User: The target is an ABC transporter substrate-binding protein from Clostridia.

Target sequence: MDIVLWRMRIKDGKEERAQEWIAFLQEHQEEGNKTLKNEKEHLEIYFFNQENGAAYAYMFVLADDLDYAAKIAENSGNPLDAKHMEYMSVCVDLEDCTQLSPVLALGDFSVFHSKK

Starting minibinder: MKKKKYRSILARLVIFQARQNLRKFAKNDEEEEEILKAIDEVDKLADKYGYRKEVKKHIKKLYEDLADAKNSEEVLKALKEFIKKMKEKFK

Folding the sequences together gives this model.
Amino acid sequence: MDIVLWRMRIKDGKEERAQEWIAFLQEHQEEGNKTLKNEKEHLEIYFFNQENGAAYAYMFVLADDLDYAAKIAENSGNPLDAKHMEYMSVCVDLEDCTQLSPVLALGDFSVFHSKK
Amino acid sequence: MKKKKYRSILARLVIFQARQNLRKFAKNDEEEEEILKAIDEVDKLADKYGYRKEVKKHIKKLYEDLADAKNSEEVLKALKEFIKKMKEKFK
Repeated sequence: MDIVLWRMRIKDGKEERAQEWIAFLQEHQEEGNKTLKNEKEHLEIYFFNQENGAAYAYMFVLADDLDYAAKIAENSGNPLDAKHMEYMSVCVDLEDCTQLSPVLALGDFSVFHSKK
Repeated sequence: MKKKKYRSILARLVIFQARQNLRKFAKNDEEEEEILKAIDEVDKLADKYGYRKEVKKHIKKLYEDLADAKNSEEVLKALKEFIKKMKEKFK
């Protein structure tokens, strides 16, 4: 079970485009959830926050194996994934992203074990 | 719990874009293989050096060039220029 929190700086002037990005993901949530299943991701949760005059998007990810998830995503031919990546490249200052590792995780993680 | 360092979002976007460009623009098996080899080399360089501040600037430029590329020649040129820059910088 892998957990990461991405802190992504939103480019100055792209805050409205970032709202459109999240609305796009919400509009296509059903297809996006199928993509997460293929990647063996259980949760992908987004937050916005203002910090010292800059906008940030936080992306929390819980998955079986994030290296596996990345490989699936990188090889995707899905147009929805391409649009998602395009939004990220437009909205996010890609040089100003921080990867945060968990120092403690409490919960019943057995709920992500399916009856497969 | 072990601290893991996962591939950066920027590196993921570069690889995603390069693979899209391969599927879109490669005209034959020789060109496909040549672009694939370049992608593999970029992949290795991004893993090895991608967290360095100066390298991030070059990865970002590569992403932008790949996103703007209109044919296989432009794709291969962008990939090879990045590879050449990294080899000069770290050799």

Reply: All structures and outcomes here are computed predictions, with no experimental confirmation.

User: What happens if the binder changes Phe16 to Tyr and Arg23 to Pro?

Reply: Computed binding drops sharply. In the parent, Phe16 rests against the target's Glu74, Ser76, Ala82 and Met85, and Arg23 hydrogen-bonds to that serine's backbone. The mutant has no reliable docked structure. The added hydroxyl may fit poorly, or proline may disrupt the first helix.

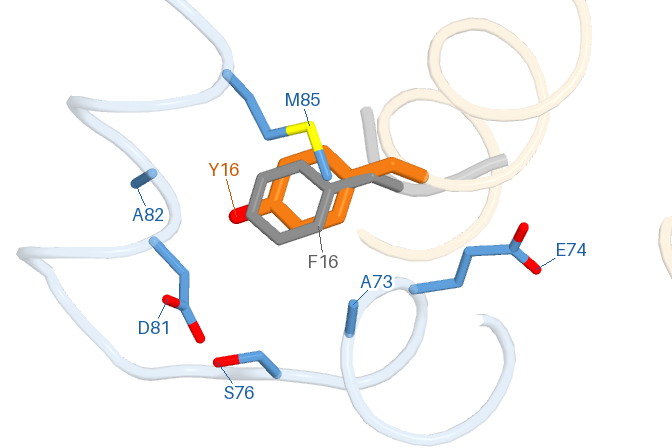
Phe16 to Tyr near target Glu74, Ala82 and Met85, with the old side chain gray, the new one orange and target residues blue. Each close-up shows one of several predicted models, with close polar atoms joined by dashes; the text goes by what most predictions agree on, which may be fewer bonds.

User: What about Leu13 to Tyr, Phe16 to Val and Lys57 to Asn?

Reply: This mutant badly underperforms in silico, and its placement is uncertain. The parent's Leu13 touches target Met85, Ser89 and Leu94, while its Lys57 only grazes target Glu95. Enlarging position 13 while shrinking 16 plausibly spoils the fit around the methionine they share.

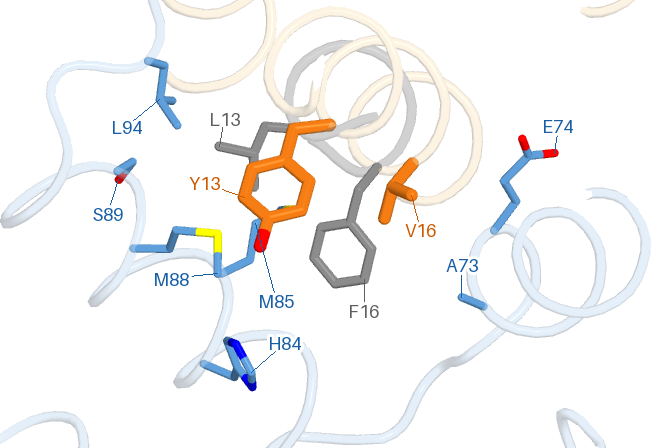
Phe16 to Val and Leu13 to Tyr, with target Met85, Ser89 and Leu94.

User: And Tyr6 to Leu, Arg12 to Tyr and Gln20 to Asp?

Reply: Computed binding falls steeply. The parent's Tyr6, in the opening loop, lies against target Asp2, Val4, Leu66 and Gln99, whereas binder Arg12 and Gln20 make only glancing contacts. With no dependable model of the new complex, the cause is unclear.

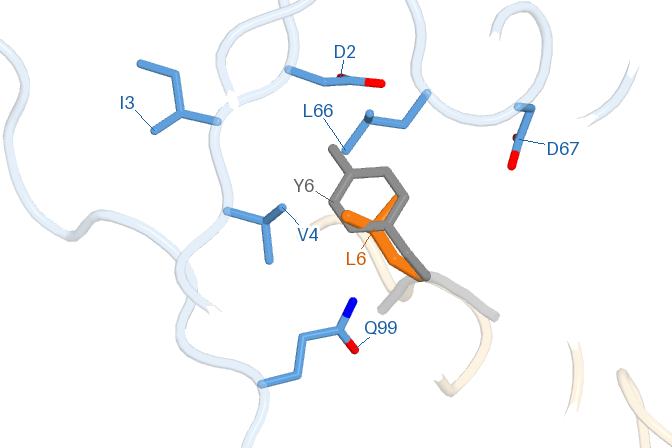
Tyr6 to Leu, with target Asp2, Val4, Leu66 and Gln99.

User: How do Ile9 to Pro and Lys60 to Ser fare?

Reply: Computed binding goes up, and this mutant becomes the parent. Ile9 touches target Trp6, Met8 and Met88; proline keeps only the tryptophan. In the third helix, Ser60 replaces a salt bridge to target Glu95 with a hydrogen bond. Binder Lys4 also gains a backbone hydrogen bond to target Gln99. Proline may suit the start of the first helix, though neither change is tested alone.

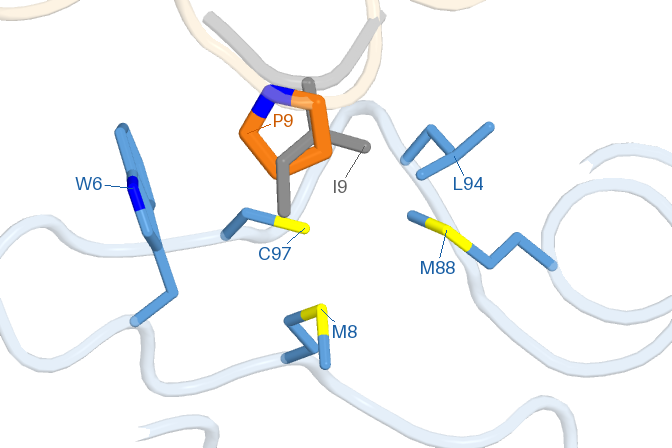
Ile9 to Pro, with target Trp6, Met8 and Met88.

User: What about Tyr6 to Arg, Leu13 to Tyr and Tyr51 to Gln?

Reply: The mutant heavily underperforms in silico and cannot be placed reliably. Arginine would bring charge beside the target's nonpolar Val4 and Leu66, and tyrosine at 13 may crowd target Met85 and Leu94. Binder Tyr51 sits in a loop without lasting target contact.

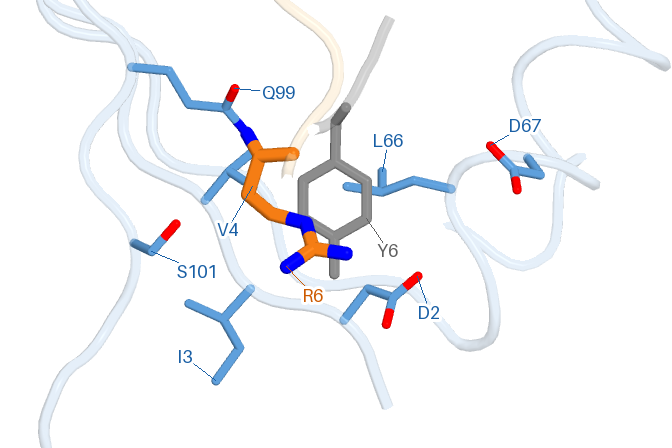
Tyr6 to Arg, with target Asp2, Val4 and Leu66.

User: And Phe16 to Thr with Lys56 to Ala?

Reply: Computed binding goes far down, leaving no trustworthy complex. Threonine probably cannot cover the target patch around Ala82 and Met85 as the ring does, and alanine removes the long side chain that meets target Glu95.

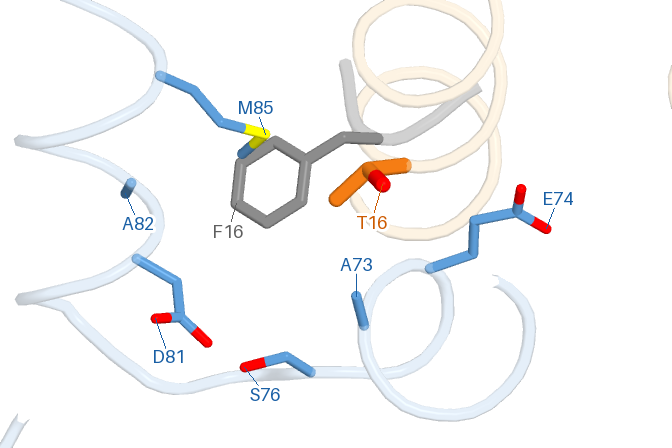
Phe16 to Thr, with target Asp81, Ala82 and Met85.

User: What do Lys3 to Val, Arg12 to Val and Leu13 to Asn do?

Reply: Together they outperform the parent in silico, and all three carry forward. Val3 loosens a contact with target Ser101, and Val12 keeps target Glu74 but releases Ala70. Asn13 still touches target Leu94, while trading packing against target Met85 and Ser89 for a hydrogen bond to the methionine's backbone. That bond may help, but its contribution is not isolated.

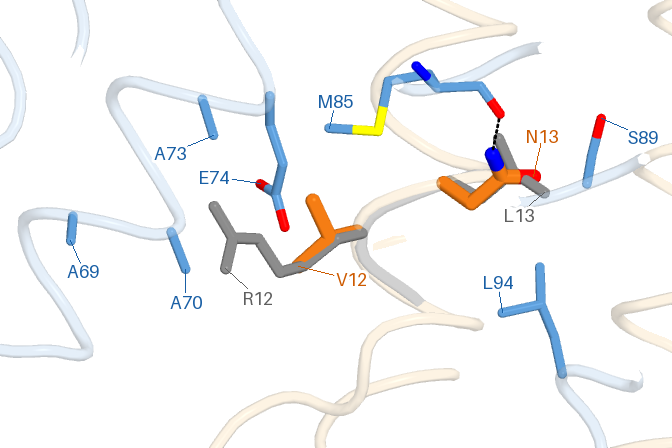
Arg12 to Val and Leu13 to Asn, with target Glu74, Met85 and Leu94.

User: How about Met1 to Lys and Lys56 to Ile?

Reply: Computed binding is about the same, so the parent stays. Neither residue at position 1 steadily engages the target. Ile56 leans on target Glu95 as lysine does, suggesting the positive charge is dispensable.

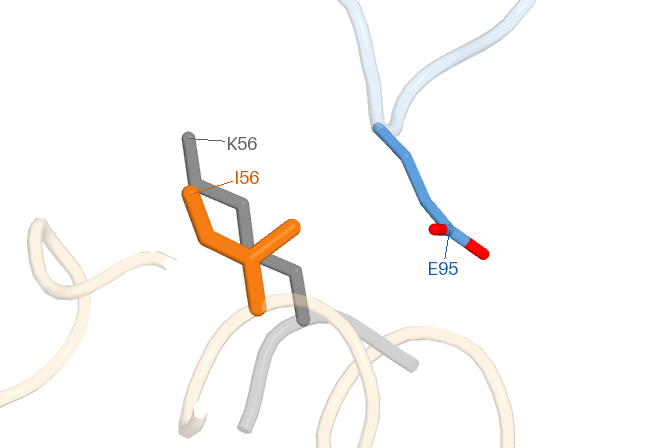
Lys56 to Ile, with target Glu95.

User: And Arg19 to Leu with Tyr63 to Leu?

Reply: This pair underperforms by a wide margin in silico, with no credible docking. In the parent, Arg19 hydrogen-bonds to target Asn75, and Tyr63 to target Ser89. Leucine side chains can make neither bond, so one or both probably matter.

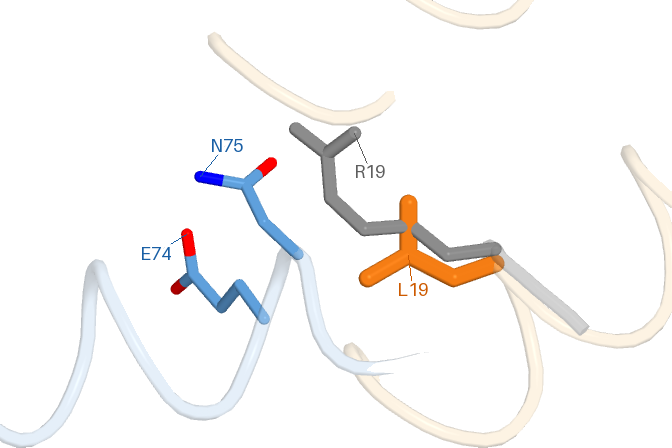
Arg19 to Leu, with target Glu74 and Asn75.

User: What about Lys4 to Arg, Leu10 to Met and Asp43 to Glu?

Reply: Computed binding goes down. Arg4 keeps the salt bridge to target Asp67 and adds one to Asp2. Met10 keeps target Leu94, leaves Glu95 and reaches Met88, Val92 and Cys97. Binder position 43 stays near the like-charged target Glu74. However, Asn13 loses target Leu94 and Ser60 loses target Glu95, so the new contacts may come at the expense of better ones.

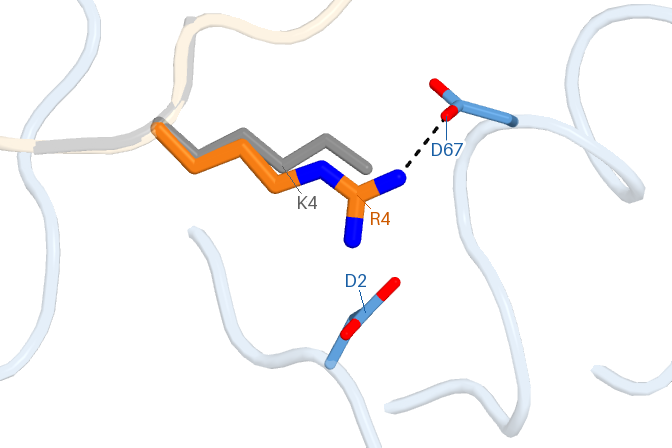
Lys4 to Arg, with target Asp2 and Asp67.

User: How do Phe16 to Ala and Lys56 to Ile compare with the parent?

Reply: They underperform in silico. Ala16 retains target Glu74 and Met85 but no longer reaches Ser76, Asp81 or Ala82. Ile56 still meets target Glu95 and appears harmless in the earlier pairing, making the missing ring the likely cause.

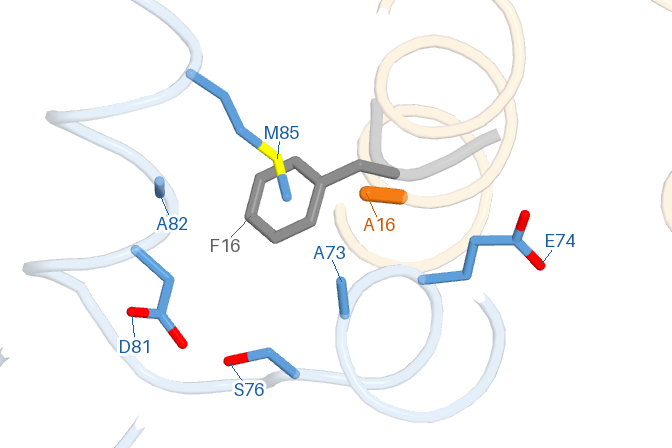
Phe16 to Ala, with target Ser76, Asp81, Ala82 and Met85.

User: And Lys5 to Arg, Arg23 to Ala and Lys57 to Gln?

Reply: Computed binding holds roughly level, and the parent is kept. Positions 5 and 57 only brush target Gln99 and Glu95, respectively, before and after. Ala23 gives up the hydrogen bond to the backbone of target Ser76, which therefore seems to contribute little.

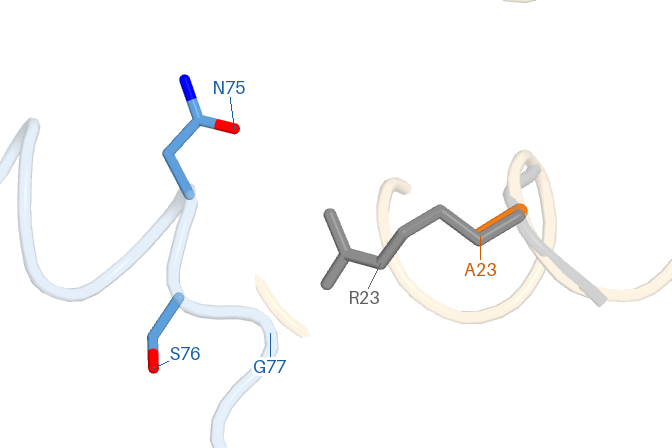
Arg23 to Ala, with target Asn75, Ser76 and Gly77.

User: What about Arg7 to Lys and Phe16 to Tyr?

Reply: The drop in computed binding is large. Lys7 preserves the salt bridge to target Glu74, and Tyr16 keeps the ring's contacts except target Asp81. Such small differences do not explain the loss, although both mutants carrying Tyr16 fare badly, casting suspicion on its hydroxyl.

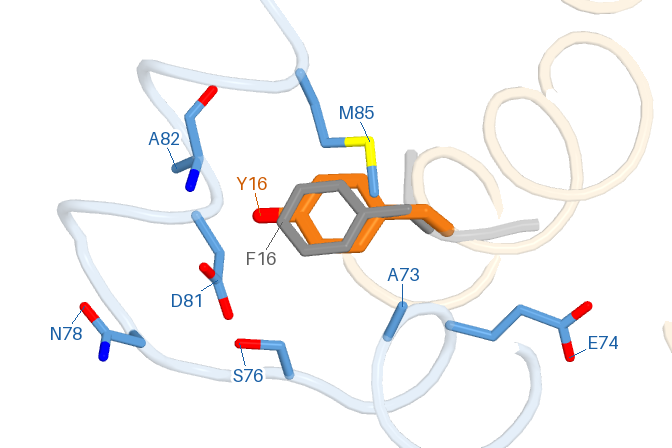
Phe16 to Tyr, with target Glu74, Asp81 and Met85.

User: And Ser8 to Lys, Leu10 to Ala and Arg23 to His?

Reply: In silico, the mutant severely underperforms, and its position on the target is unresolved. The parent's Ser8 sits against target Trp6, and its Leu10 against target Leu94 and Glu95. Since position 23 tolerates alanine, crowding by lysine or lost nonpolar contact at 10 seems likelier than an effect of histidine.

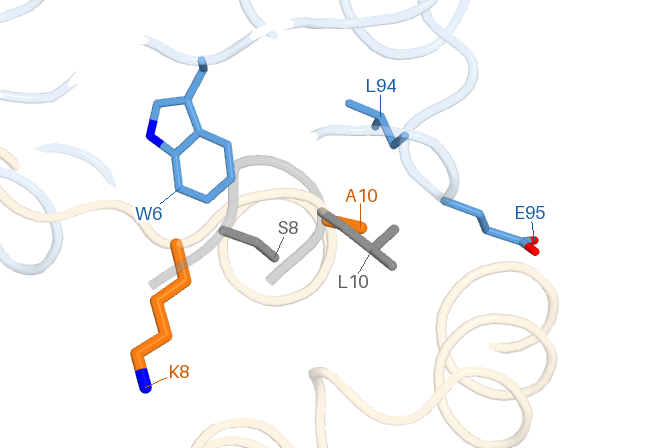
Leu10 to Ala and Ser8 to Lys, overlaid on the parent's pose, with target Trp6, Leu94 and Glu95.

User: What happens with Tyr6 to Leu and Asp43 to Glu?

Reply: Computed binding barely moves, and neither change is kept. Leu6 loses target Asp2 but retains Val4, Leu66 and the backbone hydrogen bond to Gln99. Binder Glu43 remains near target Glu74, and binder Lys56 gains a hydrogen bond to target Glu95's backbone. Leucine seems adequate here, so the earlier loss with Leu6 may stem from its accompanying changes.

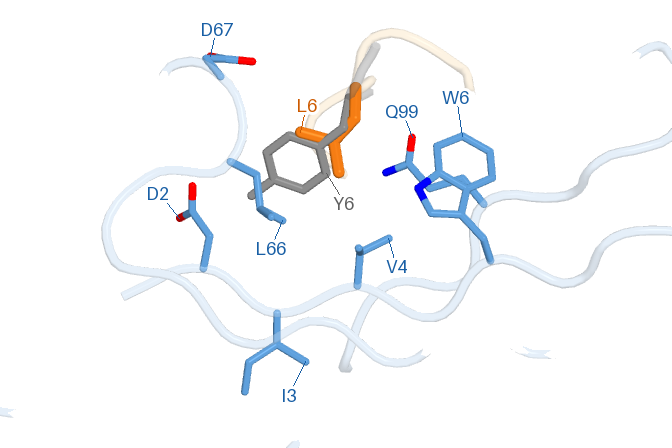
Tyr6 to Leu, with target Val4, Leu66 and Gln99.

User: How about Pro9 to Tyr and Leu10 to Met?

Reply: Computed binding plunges, and no reliable complex emerges. Tyrosine may be too bulky where proline meets target Trp6. Methionine, replacing the leucine against target Leu94, also appears in an earlier underperforming mutant, so either change could contribute.

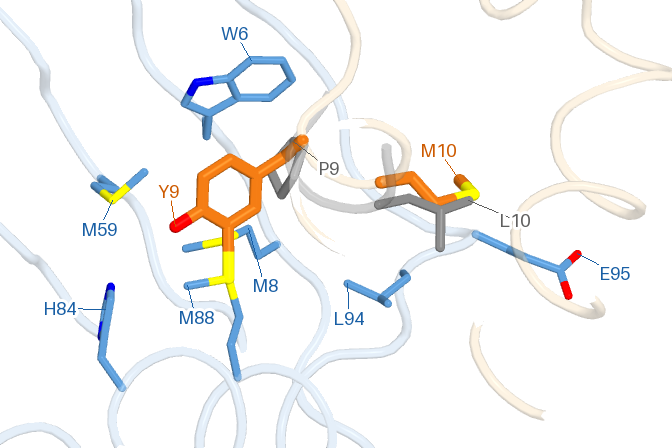
Pro9 to Tyr and Leu10 to Met, with target Trp6, Met88 and Leu94.

User: And Ala11 to Ile with Tyr51 to His?

Reply: This mutant outperforms in silico and becomes the parent. Position 11 only skims target Glu74 with either side chain, and position 51 still has no stable target contact. The contacts do not explain the gain.

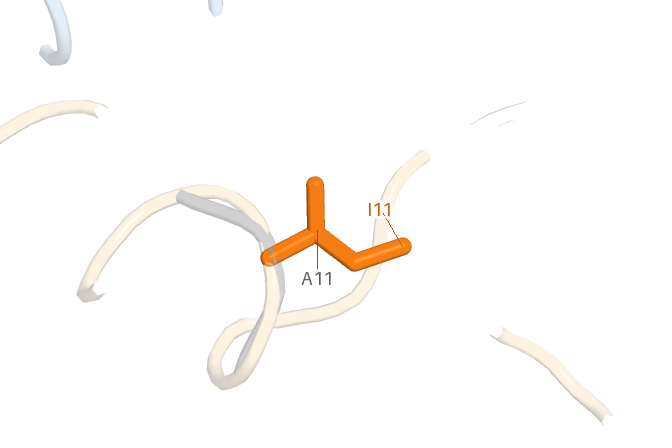
Ala11 to Ile, with no target residue close enough to draw.

User: Which design is best overall?

Reply: The mutant with Ile11 and His51, whose computed binding is far above the starting design's. It also carries Val3, Pro9, Val12, Asn13 and Ser60.

Its sequence: MKVKKYRSPLIVNVIFQARQNLRKFAKNDEEEEEILKAIDEVDKLADKYGHRKEVKKHISKLYEDLADAKNSEEVLKALKEFIKKMKEKFK

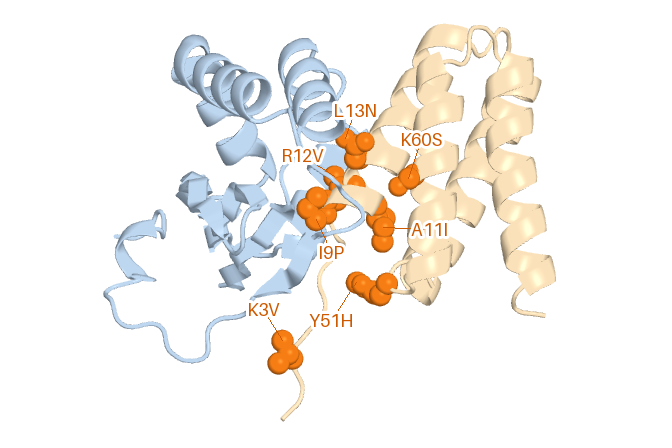
The final complex, with the target pale blue, the binder pale orange and side chains that differ from the start as orange spheres.

User: What does this target want from a binder?

Reply: The predictions most consistently favor phenylalanine at binder position 16, covering target Glu74, Ser76, Asp81, Ala82 and Met85. Along the same helix, they favor proline at 9 against target Trp6, leucine at 10 against target Leu94, valine at 12 beside target Glu74, and asparagine at 13 bonding to target Met85's backbone.

In the opening loop, tyrosine or leucine at 6 suits target Val4 and Leu66. The best design also has backbone bonds from positions 4 and 6 to target Gln99, and positive side chains at 4 and 7 paired with target Asp67 and Glu74. Hydrogen-bonding side chains at 19, 60 and 63 meet target Asn75, Glu95 and Ser89, respectively.

The predictions disfavor smaller residues or tyrosine at 16, tyrosine at 9 or 13, alanine or methionine at 10, and leucine at both 19 and 63. Because every mutant combines changes, these preferences are inferences, and extra contacts alone do not guarantee better computed binding.